Biochemist: The target is bacterial dihydrofolate reductase: MTQISSTKIDLVVACDLNRGIGKENGLPWRLPGDMKHFRELTSNVEDPAKRNAVLMGRKTWESIPTKFRPLPNRTNVVLTRNTAYQLDSTVLKATSIDSAIEQLAALQIEKYFIIGGAHLYEQAVNHPSCNFLYLTQIDERFECDVFFPNFEPLFTLISTSKTFDENGIRFCFKKFQRNHQE

The starting binder is: MTQVRQYIMYDKFMQPDGNPTEEQYKDLVDYYEENKGKMSENARAFFEVLIEYAKRKLEEMAQ

Structure prediction before any mutation:
């Protein structure tokens, strides 16, 4: 029995009006409300006996200072083709989204979140298990050098929050669902 | 991805339900001082807000 067809992955991202997600290993914005949203979305479970998983690429993992990783209260998964990549025993290593799902199937995981970077987002938006996109829409155009994939033809908007304003920057939270795939 | 770095640092050090130890605040300050020369202007700006907060907390703990 394969669990891949029943397992769903969701994406989480904040981007500007040009789908920009960063510049020179930094962000041109600082939004406390978005940071709180990310923590709550990725940490909250309906079943307290379960946890959520956060799946990230190796470069995203390496961007977190060593003393402050892994992300607490969530099962951390690092995707890398380098099977010899050294990780603490509390962090899972997987070579693909499919192999991550397979490893996580034996654990009490409620939701599977793709949290970046750009290469992993690109794989995820076309993955058969892709379901929700939780997108923070920042209502500005910043100079960015890393972008979220051209997702709009692949997804349907299903909800939009009220508009927030922090540090002179307006933003809202949008939820999209992946269109049916053949 | 820089978003994840900012999310985890904010969550750990600036959320009301976080409880960093004095040593964890000192580690944050030390990390910034050792690495700020390699950071972009945007990354430094984020960390300086965080460091200002951490130094204030360290002063409170010393009283």
């Amino acid at each position: 029995m394969t669990q891949i067809s029943s397992t769903k992955i969701d994406l989480v991202v904040a981007c500007d009006l040009n789908r920009g997600i960063g510049k020179e290993n930094g962000l041109p914005w600082r939004l406390p409300g978005d940071m709180k949203h990310f923590r709550e979305l990725t940490s909250n479970v309906e079943d307290p006996a379960k946890r959520n998983a956060v799946l990230m690429g190796r470069k995203t993992w390496e961007s977190i200072p060593t003393k402050f990783r892994p992300l607490p209260n969530r099962t951390n998964v690092v995707l890398t083709r380098n099977t010899a990549y050294q990780l603490d025993s509390t962090v899972l290593k997987a070579t693909s989204i499919d192999s991550a799902i397979e490893q996580l199937a034996a654990l009490q995981i409620e939701k599977y979140f793709i949290i970046g970077g750009a290469h992993l987002y690109e794989q995820a938006v076309n993955h058969p298990s892709c379901n929700f996109l939780y997108l923070t829409q920042i209502d500005e155009r910043f100079e960015c050098d890393v972008f979220f994939p051209n997702f709009e033809p692949l997804f349907t908007l299903i909800s939009t929050s009220k508009t927030f304003d922090e540090n002179g920057i307006r933003f809202c939270f949008k939820k999209f669902q992946r269109n049916h795939q053949e | 991805m820089t978003q994840v770095r900012q999310y985890i640092m904010y969550d750990k050090f600036m959320q009301p339900d976080g409880n960093p130890t004095e040593e964890q605040y000192k580690d944050l300050v030390d990390y910034y001082e050792e690495n700020k020369g390699k950071m972009s202007e945007n990354a430094r700006a984020f960390f300086e807000v965080l460091i200002e907060y951490a130094k204030r907390k360290l002063e409170e703990m010393a009283q």

Structural biologist: All the structures and outcomes here come from computational prediction of the interface, not from measurement.

Biochemist: The first trial is D27G, in the binder's second helix, where D27 forms a salt bridge with target K67. Is the effect on affinity enhancing, neutral or detrimental?

Structural biologist: Detrimental, by prediction, and no reliable pose emerges. Glycine gives up the charge pairing and tends to loosen helices; either could contribute.

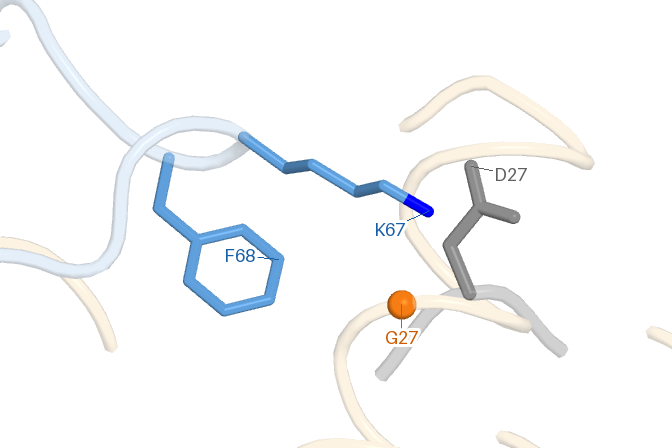
D27G near target K67 and F68, with the old side chain gray, the new one orange and target residues blue. The close-ups each come from a single predicted structure, whose polar contacts are dashed; a bond that most other predictions lack is treated as absent in the text.

Biochemist: With the starting design still our reference, could D27E, at that same contact with target K67, weaken the interaction?

Structural biologist: Yes, it likely weakens it greatly, leaving the pose uncertain. Glutamate keeps the charge but reaches farther, so aspartate's particular geometry may matter here.

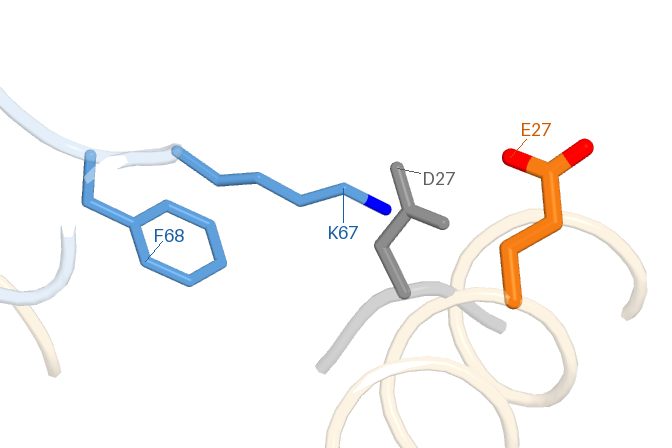
D27E with target K67 and F68.

Biochemist: Binder Y31, also in the second helix, rests against target P65. How does Y31V affect affinity?

Structural biologist: Predicted affinity falls sharply, without a dependable pose. Aromatic rings stack well on proline, and short, branched valine probably cannot cover that surface.

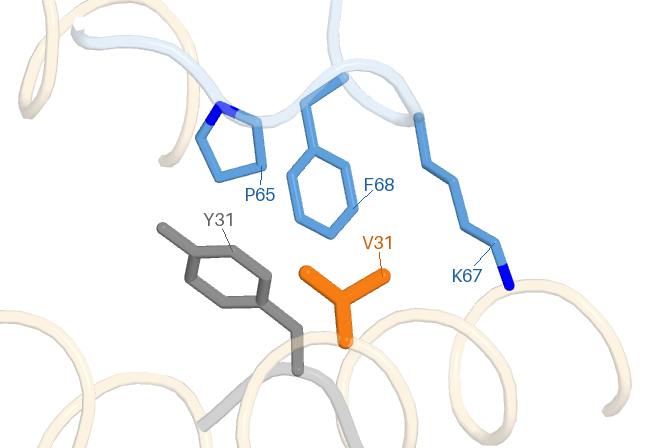
Y31V with target P65, K67 and F68.

Biochemist: In the binder's first helix, K12 lies against target F68. Does K12D weaken or strengthen the grip?

Structural biologist: It weakens the modelled grip considerably, and the binder's placement becomes unclear. Lysine's long hydrocarbon stem can cover a ring, whereas aspartate would bring negative charge close to it.

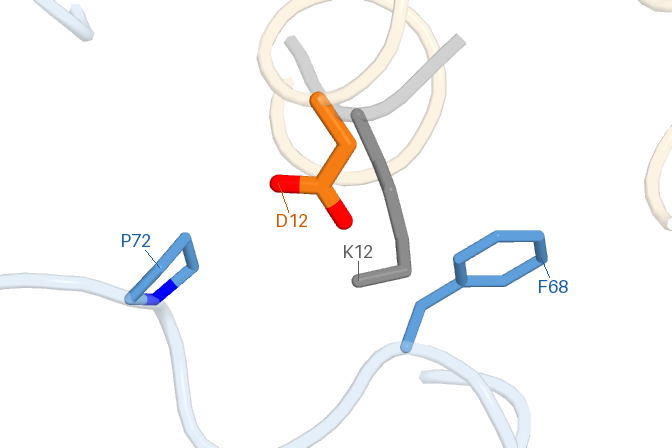
K12D with target F68 and P72.

Biochemist: F46, in the binder's third helix, contacts target M35. How would you classify F46A?

Structural biologist: As detrimental to predicted affinity, with no trustworthy pose. Trimming the ring to a methyl presumably removes hydrophobic contact with the methionine and perhaps some support between the binder's helices.

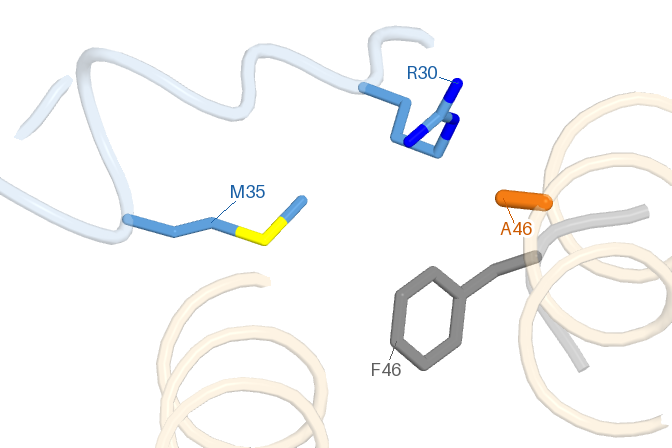
F46A with target R30 and M35.

Biochemist: Binder T2 touches target N25, G26 and L27, hydrogen bonding to the G26 backbone. Binder Q3 touches target A14 and L27 and hydrogen bonds to the backbones of A14 and I21. Could T2S/Q3R weaken binding?

Structural biologist: Yes, the prediction is much weaker, and the pose is unresolved. Arginine may be too long for glutamine's backbone hydrogen bonds, but this trial cannot separate the mutations.

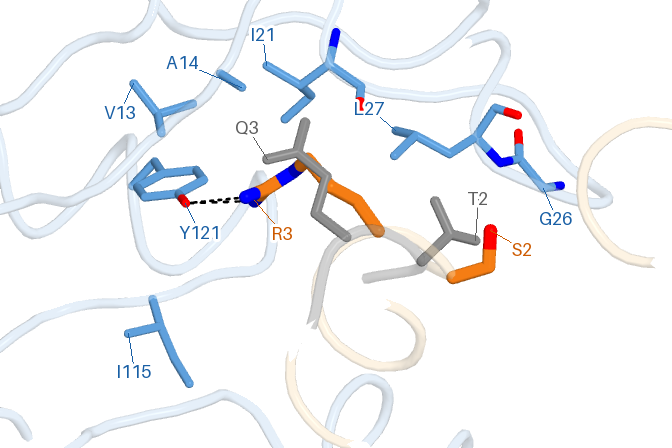
T2S/Q3R with target residues including A14, I21, G26 and L27.

Biochemist: A45, in the binder's third helix, has no consistent contact with the target. What does A45K do to affinity?

Structural biologist: Predicted affinity increases, and this becomes the reference. The lysine makes no lasting contact either, so the contacts don't explain the gain.

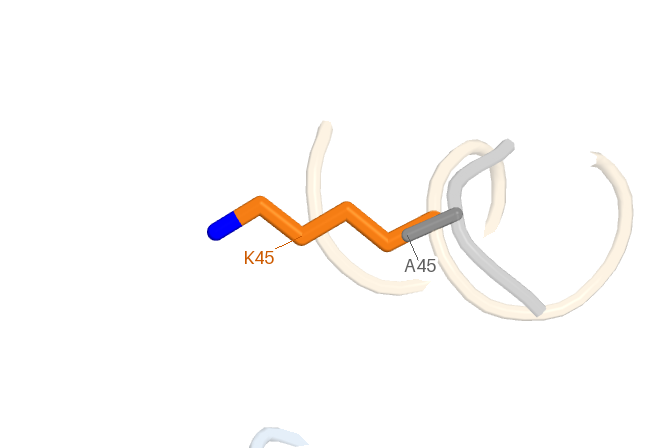
A45K, with no target residue near enough to draw.

Biochemist: Binder I8, in the first helix, touches target L71 and P72, while N42, in the third, touches target G26 and L27. Does I8A/N42D loosen or tighten the grip?

Structural biologist: It tightens the computed grip, and both mutations join the reference. The pose shifts: A8 meets target F68, while D42 stays against G26 and forms a salt bridge with target R30. Binder Q6 gains a hydrogen bond to the target's W29 backbone, and binder Y10 reaches target K36, though T2 loses its hydrogen bond. The smaller side chain may let the helix resettle while the acid anchors it, but neither is tested alone.

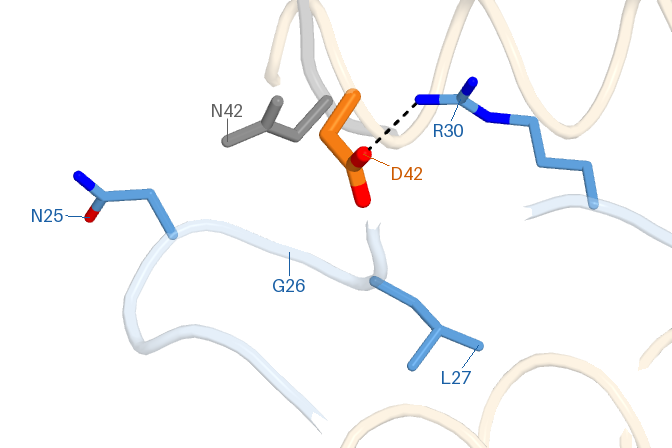
N42D with target N25, G26, L27 and R30, the old binder superimposed on the new pose.

Biochemist: R5, in the binder's first helix, leans on target S63 and P65. Is R5F enhancing, neutral or detrimental?

Structural biologist: Neutral in the prediction, so R5 stays. Phenylalanine covers the same residues, suggesting the charge is dispensable. Elsewhere, binder D27 regains its salt bridge with target K67, while D42 loses its pairing with target R30.

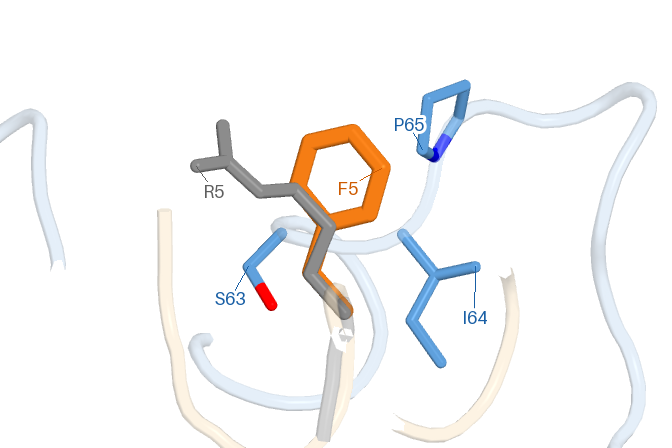
R5F with target S63, I64 and P65.

Biochemist: M14, in the loop after the binder's first helix, hydrogen bonds through its backbone to target R39. Could M14Q weaken the interaction?

Structural biologist: Yes, a large loss is predicted, with no credible pose. Glutamine has the same backbone, so that bond offers no direct explanation. Methionine's hydrophobic side chain may help hold the loop in shape.

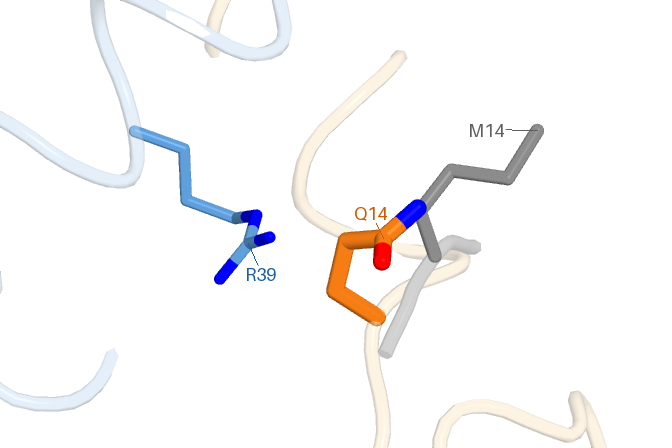
M14Q with target R39.

Biochemist: Binder A8 now sits against target F68. What is the effect of A8L on affinity?

Structural biologist: Computed affinity drops steeply, and the pose is undetermined. Isoleucine fits here in the earlier pose, but the shifted helix may leave too little room for leucine.

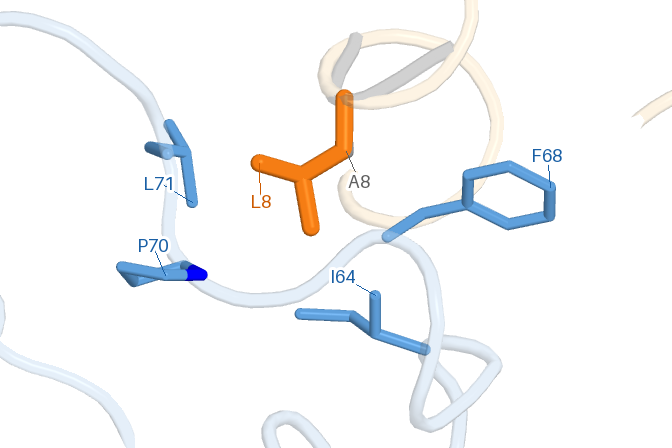
A8L with target I64, F68, P70 and L71.

Biochemist: Binder Q3 still hydrogen bonds to the backbones of target A14 and I21, and F47, in the third helix, only grazes target F68. Does Q3E/F47V weaken or strengthen the grip?

Structural biologist: It weakens the predicted grip greatly, and no convincing pose remains. Glutamate cannot donate hydrogen bonds as glutamine does, and valine might leave a gap within the binder. Either could be responsible, though both combinations replacing Q3 fare badly.

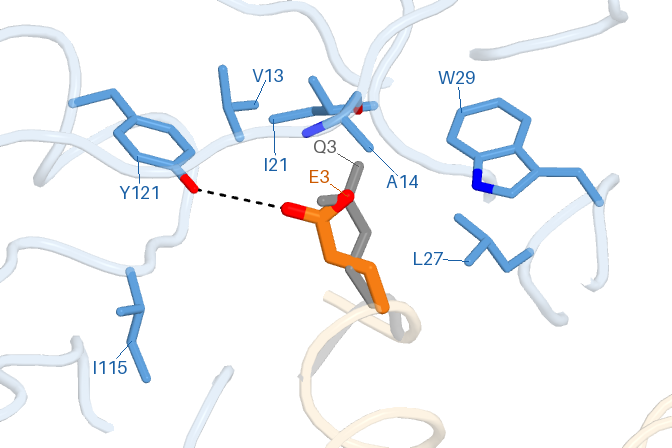
Q3E with target residues including A14, I21, L27 and W29.

Biochemist: Binder T2 now just brushes target L27, and E33, in the second helix, has no stable target contact. How do you classify T2S/E33N?

Structural biologist: As strongly enhancing for predicted affinity, making it the new reference. S2 hydrogen bonds to target S63, N33 remains out of contact, and binder K45 now lies near the like-charged target R30. The new bond may help, but E33N could contribute indirectly. This also points toward Q3R as the problem in T2S/Q3R, although the background differs.

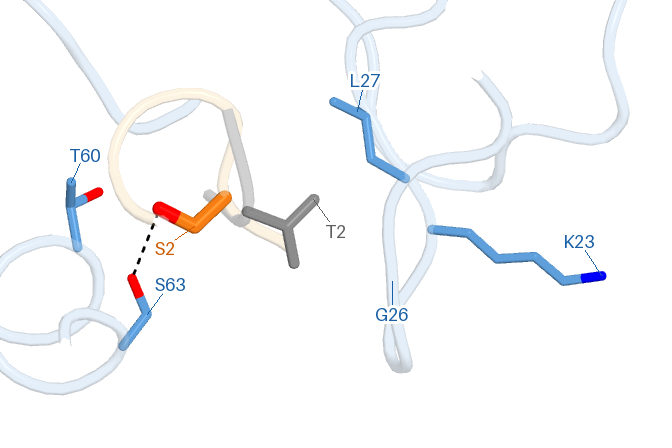
T2S with target K23, G26, L27, T60 and S63.

Biochemist: D11, in the binder's first helix, forms salt bridges with target R39 and R74 and touches P72. G18, in the following loop, skims target K36. Could D11H/G18N weaken binding?

Structural biologist: Yes, it is expected to weaken it substantially. H11 still touches target R39 and P72 and hydrogen bonds to R74, but the salt bridges vanish, and N18 has no steady contact. A largely neutral histidine probably compensates the arginines poorly, though replacing a loop glycine may also cost something.

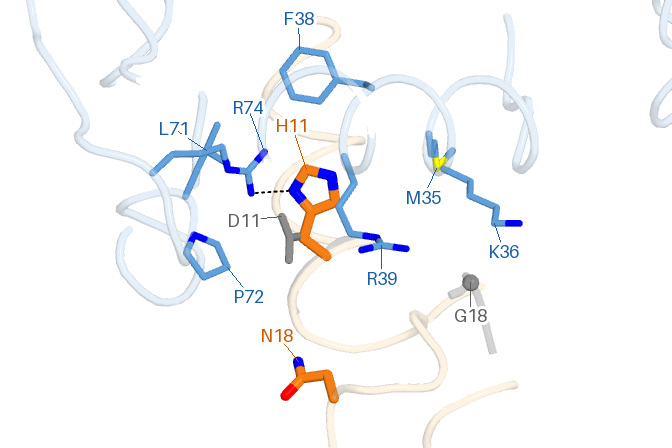
D11H/G18N with target residues including K36, R39, P72 and R74.

Biochemist: Besides D11 pairing with those arginines, binder D42 pairs with target R30, touches G26 and hydrogen bonds to the L27 backbone. How does D11W/D42S affect affinity?

Structural biologist: Modelled affinity decreases sharply. W11 spreads across target R39, P72, N73 and R74, while S42 hydrogen bonds to R30 and the L27 backbone. Both positions lose their salt bridges, and broader contact and neutral hydrogen bonds apparently cannot compensate. Each mutation's share is unknown.

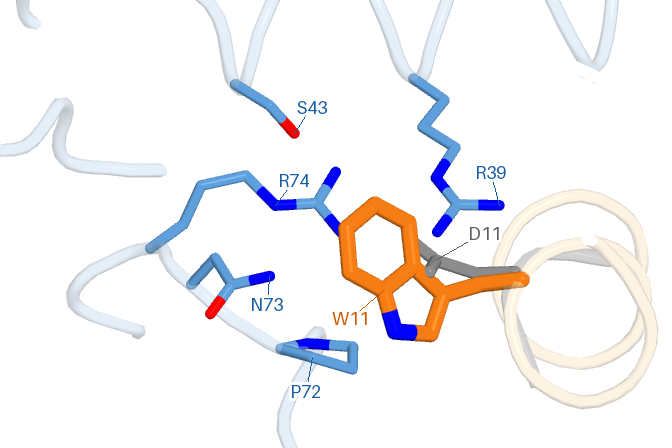
D11W with target R39, S43, P72, N73 and R74.

Biochemist: Binder R5 rests on target S63 and P65, and binder K45 against the similarly positive target R30. Does R5A/K45E loosen or tighten the grip?

Structural biologist: Neither; the predicted grip is essentially unchanged, and the reference stands. E45 forms a salt bridge with target R30, but A5 makes only glancing contact with target S63, I64 and P65. Binder Q6 and D42 also lose their hydrogen bonds to the target backbone. Gains and losses may cancel, or neither position may matter much.

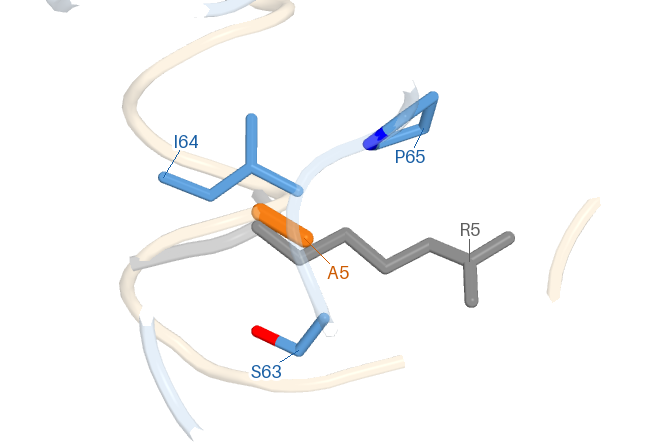
R5A with target S63, I64 and P65.

Biochemist: In the binder's loop after the first helix, P16 contacts target R39 and D17 lightly touches target K36. Is P16L/D17L enhancing, neutral or detrimental?

Structural biologist: Strongly detrimental, as modelled. Neither leucine holds a target contact, and the backbones of binder M14 and Q15 lose their hydrogen bonds to target R39. Proline's rigidity or aspartate's polarity may be needed to shape this loop.

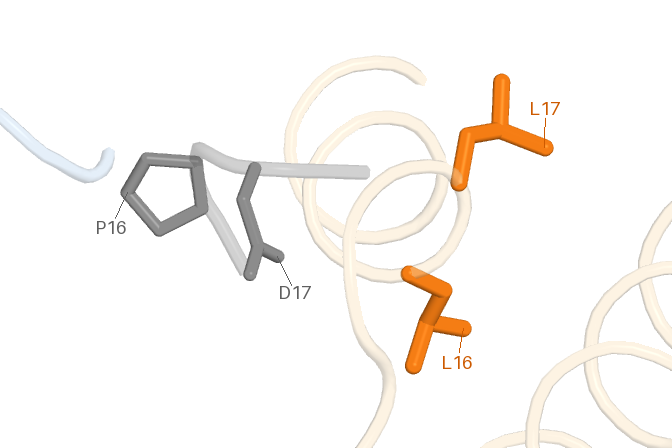
P16L/D17L, the old binder superimposed on the new pose, with no target residue near enough to draw.

Biochemist: Which design is best overall?

Structural biologist: The one carrying T2S/I8A/E33N/N42D/A45K, which has a confidently modelled interface and far better predicted binding than the start: MSQVRQYAMYDKFMQPDGNPTEEQYKDLVDYYNENKGKMSEDARKFFEVLIEYAKRKLEEMAQ

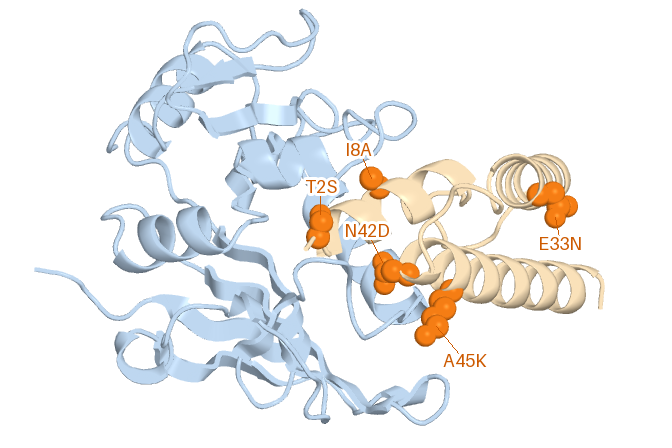
The final complex, with the target pale blue, the binder pale orange and side chains that differ from the start shown as orange spheres.

Biochemist: So what does this target want from a binder?

Structural biologist: The predictions favor a first helix that combines precise hydrogen bonds with hydrophobic contact. Binder Q3 supplies an amide for the target's A14 and I21 backbones, and S2 a small hydroxyl for target S63. Binder V4 meets target T60, I64 and I115, while Y7 hydrogen bonds to target D34 and lies against M35 and F38, though neither V4 nor Y7 is varied.

They also favor acids facing the target's arginines: D11 for R39 and R74, and D42 for R30, with the binder's M14 to P16 loop keeping its shape beside R39. Around target F68, they prefer a small residue at binder position 8, lysine's long stem at 12 and a ring at 31. Binder F46 offers another ring to target M35. Position 5 appears tolerant, and the benefit of K45 and any role of N33 remain unexplained.

The changes to avoid, as predicted, are shrinking those rings, putting leucine at 8 or aspartate at 12, swapping D27 for glycine or glutamate, and replacing M14 with glutamine. Charging position 3, removing the acids at 11 and 42, and placing leucines at 16 and 17 also look unfavorable, although that evidence comes from paired mutations.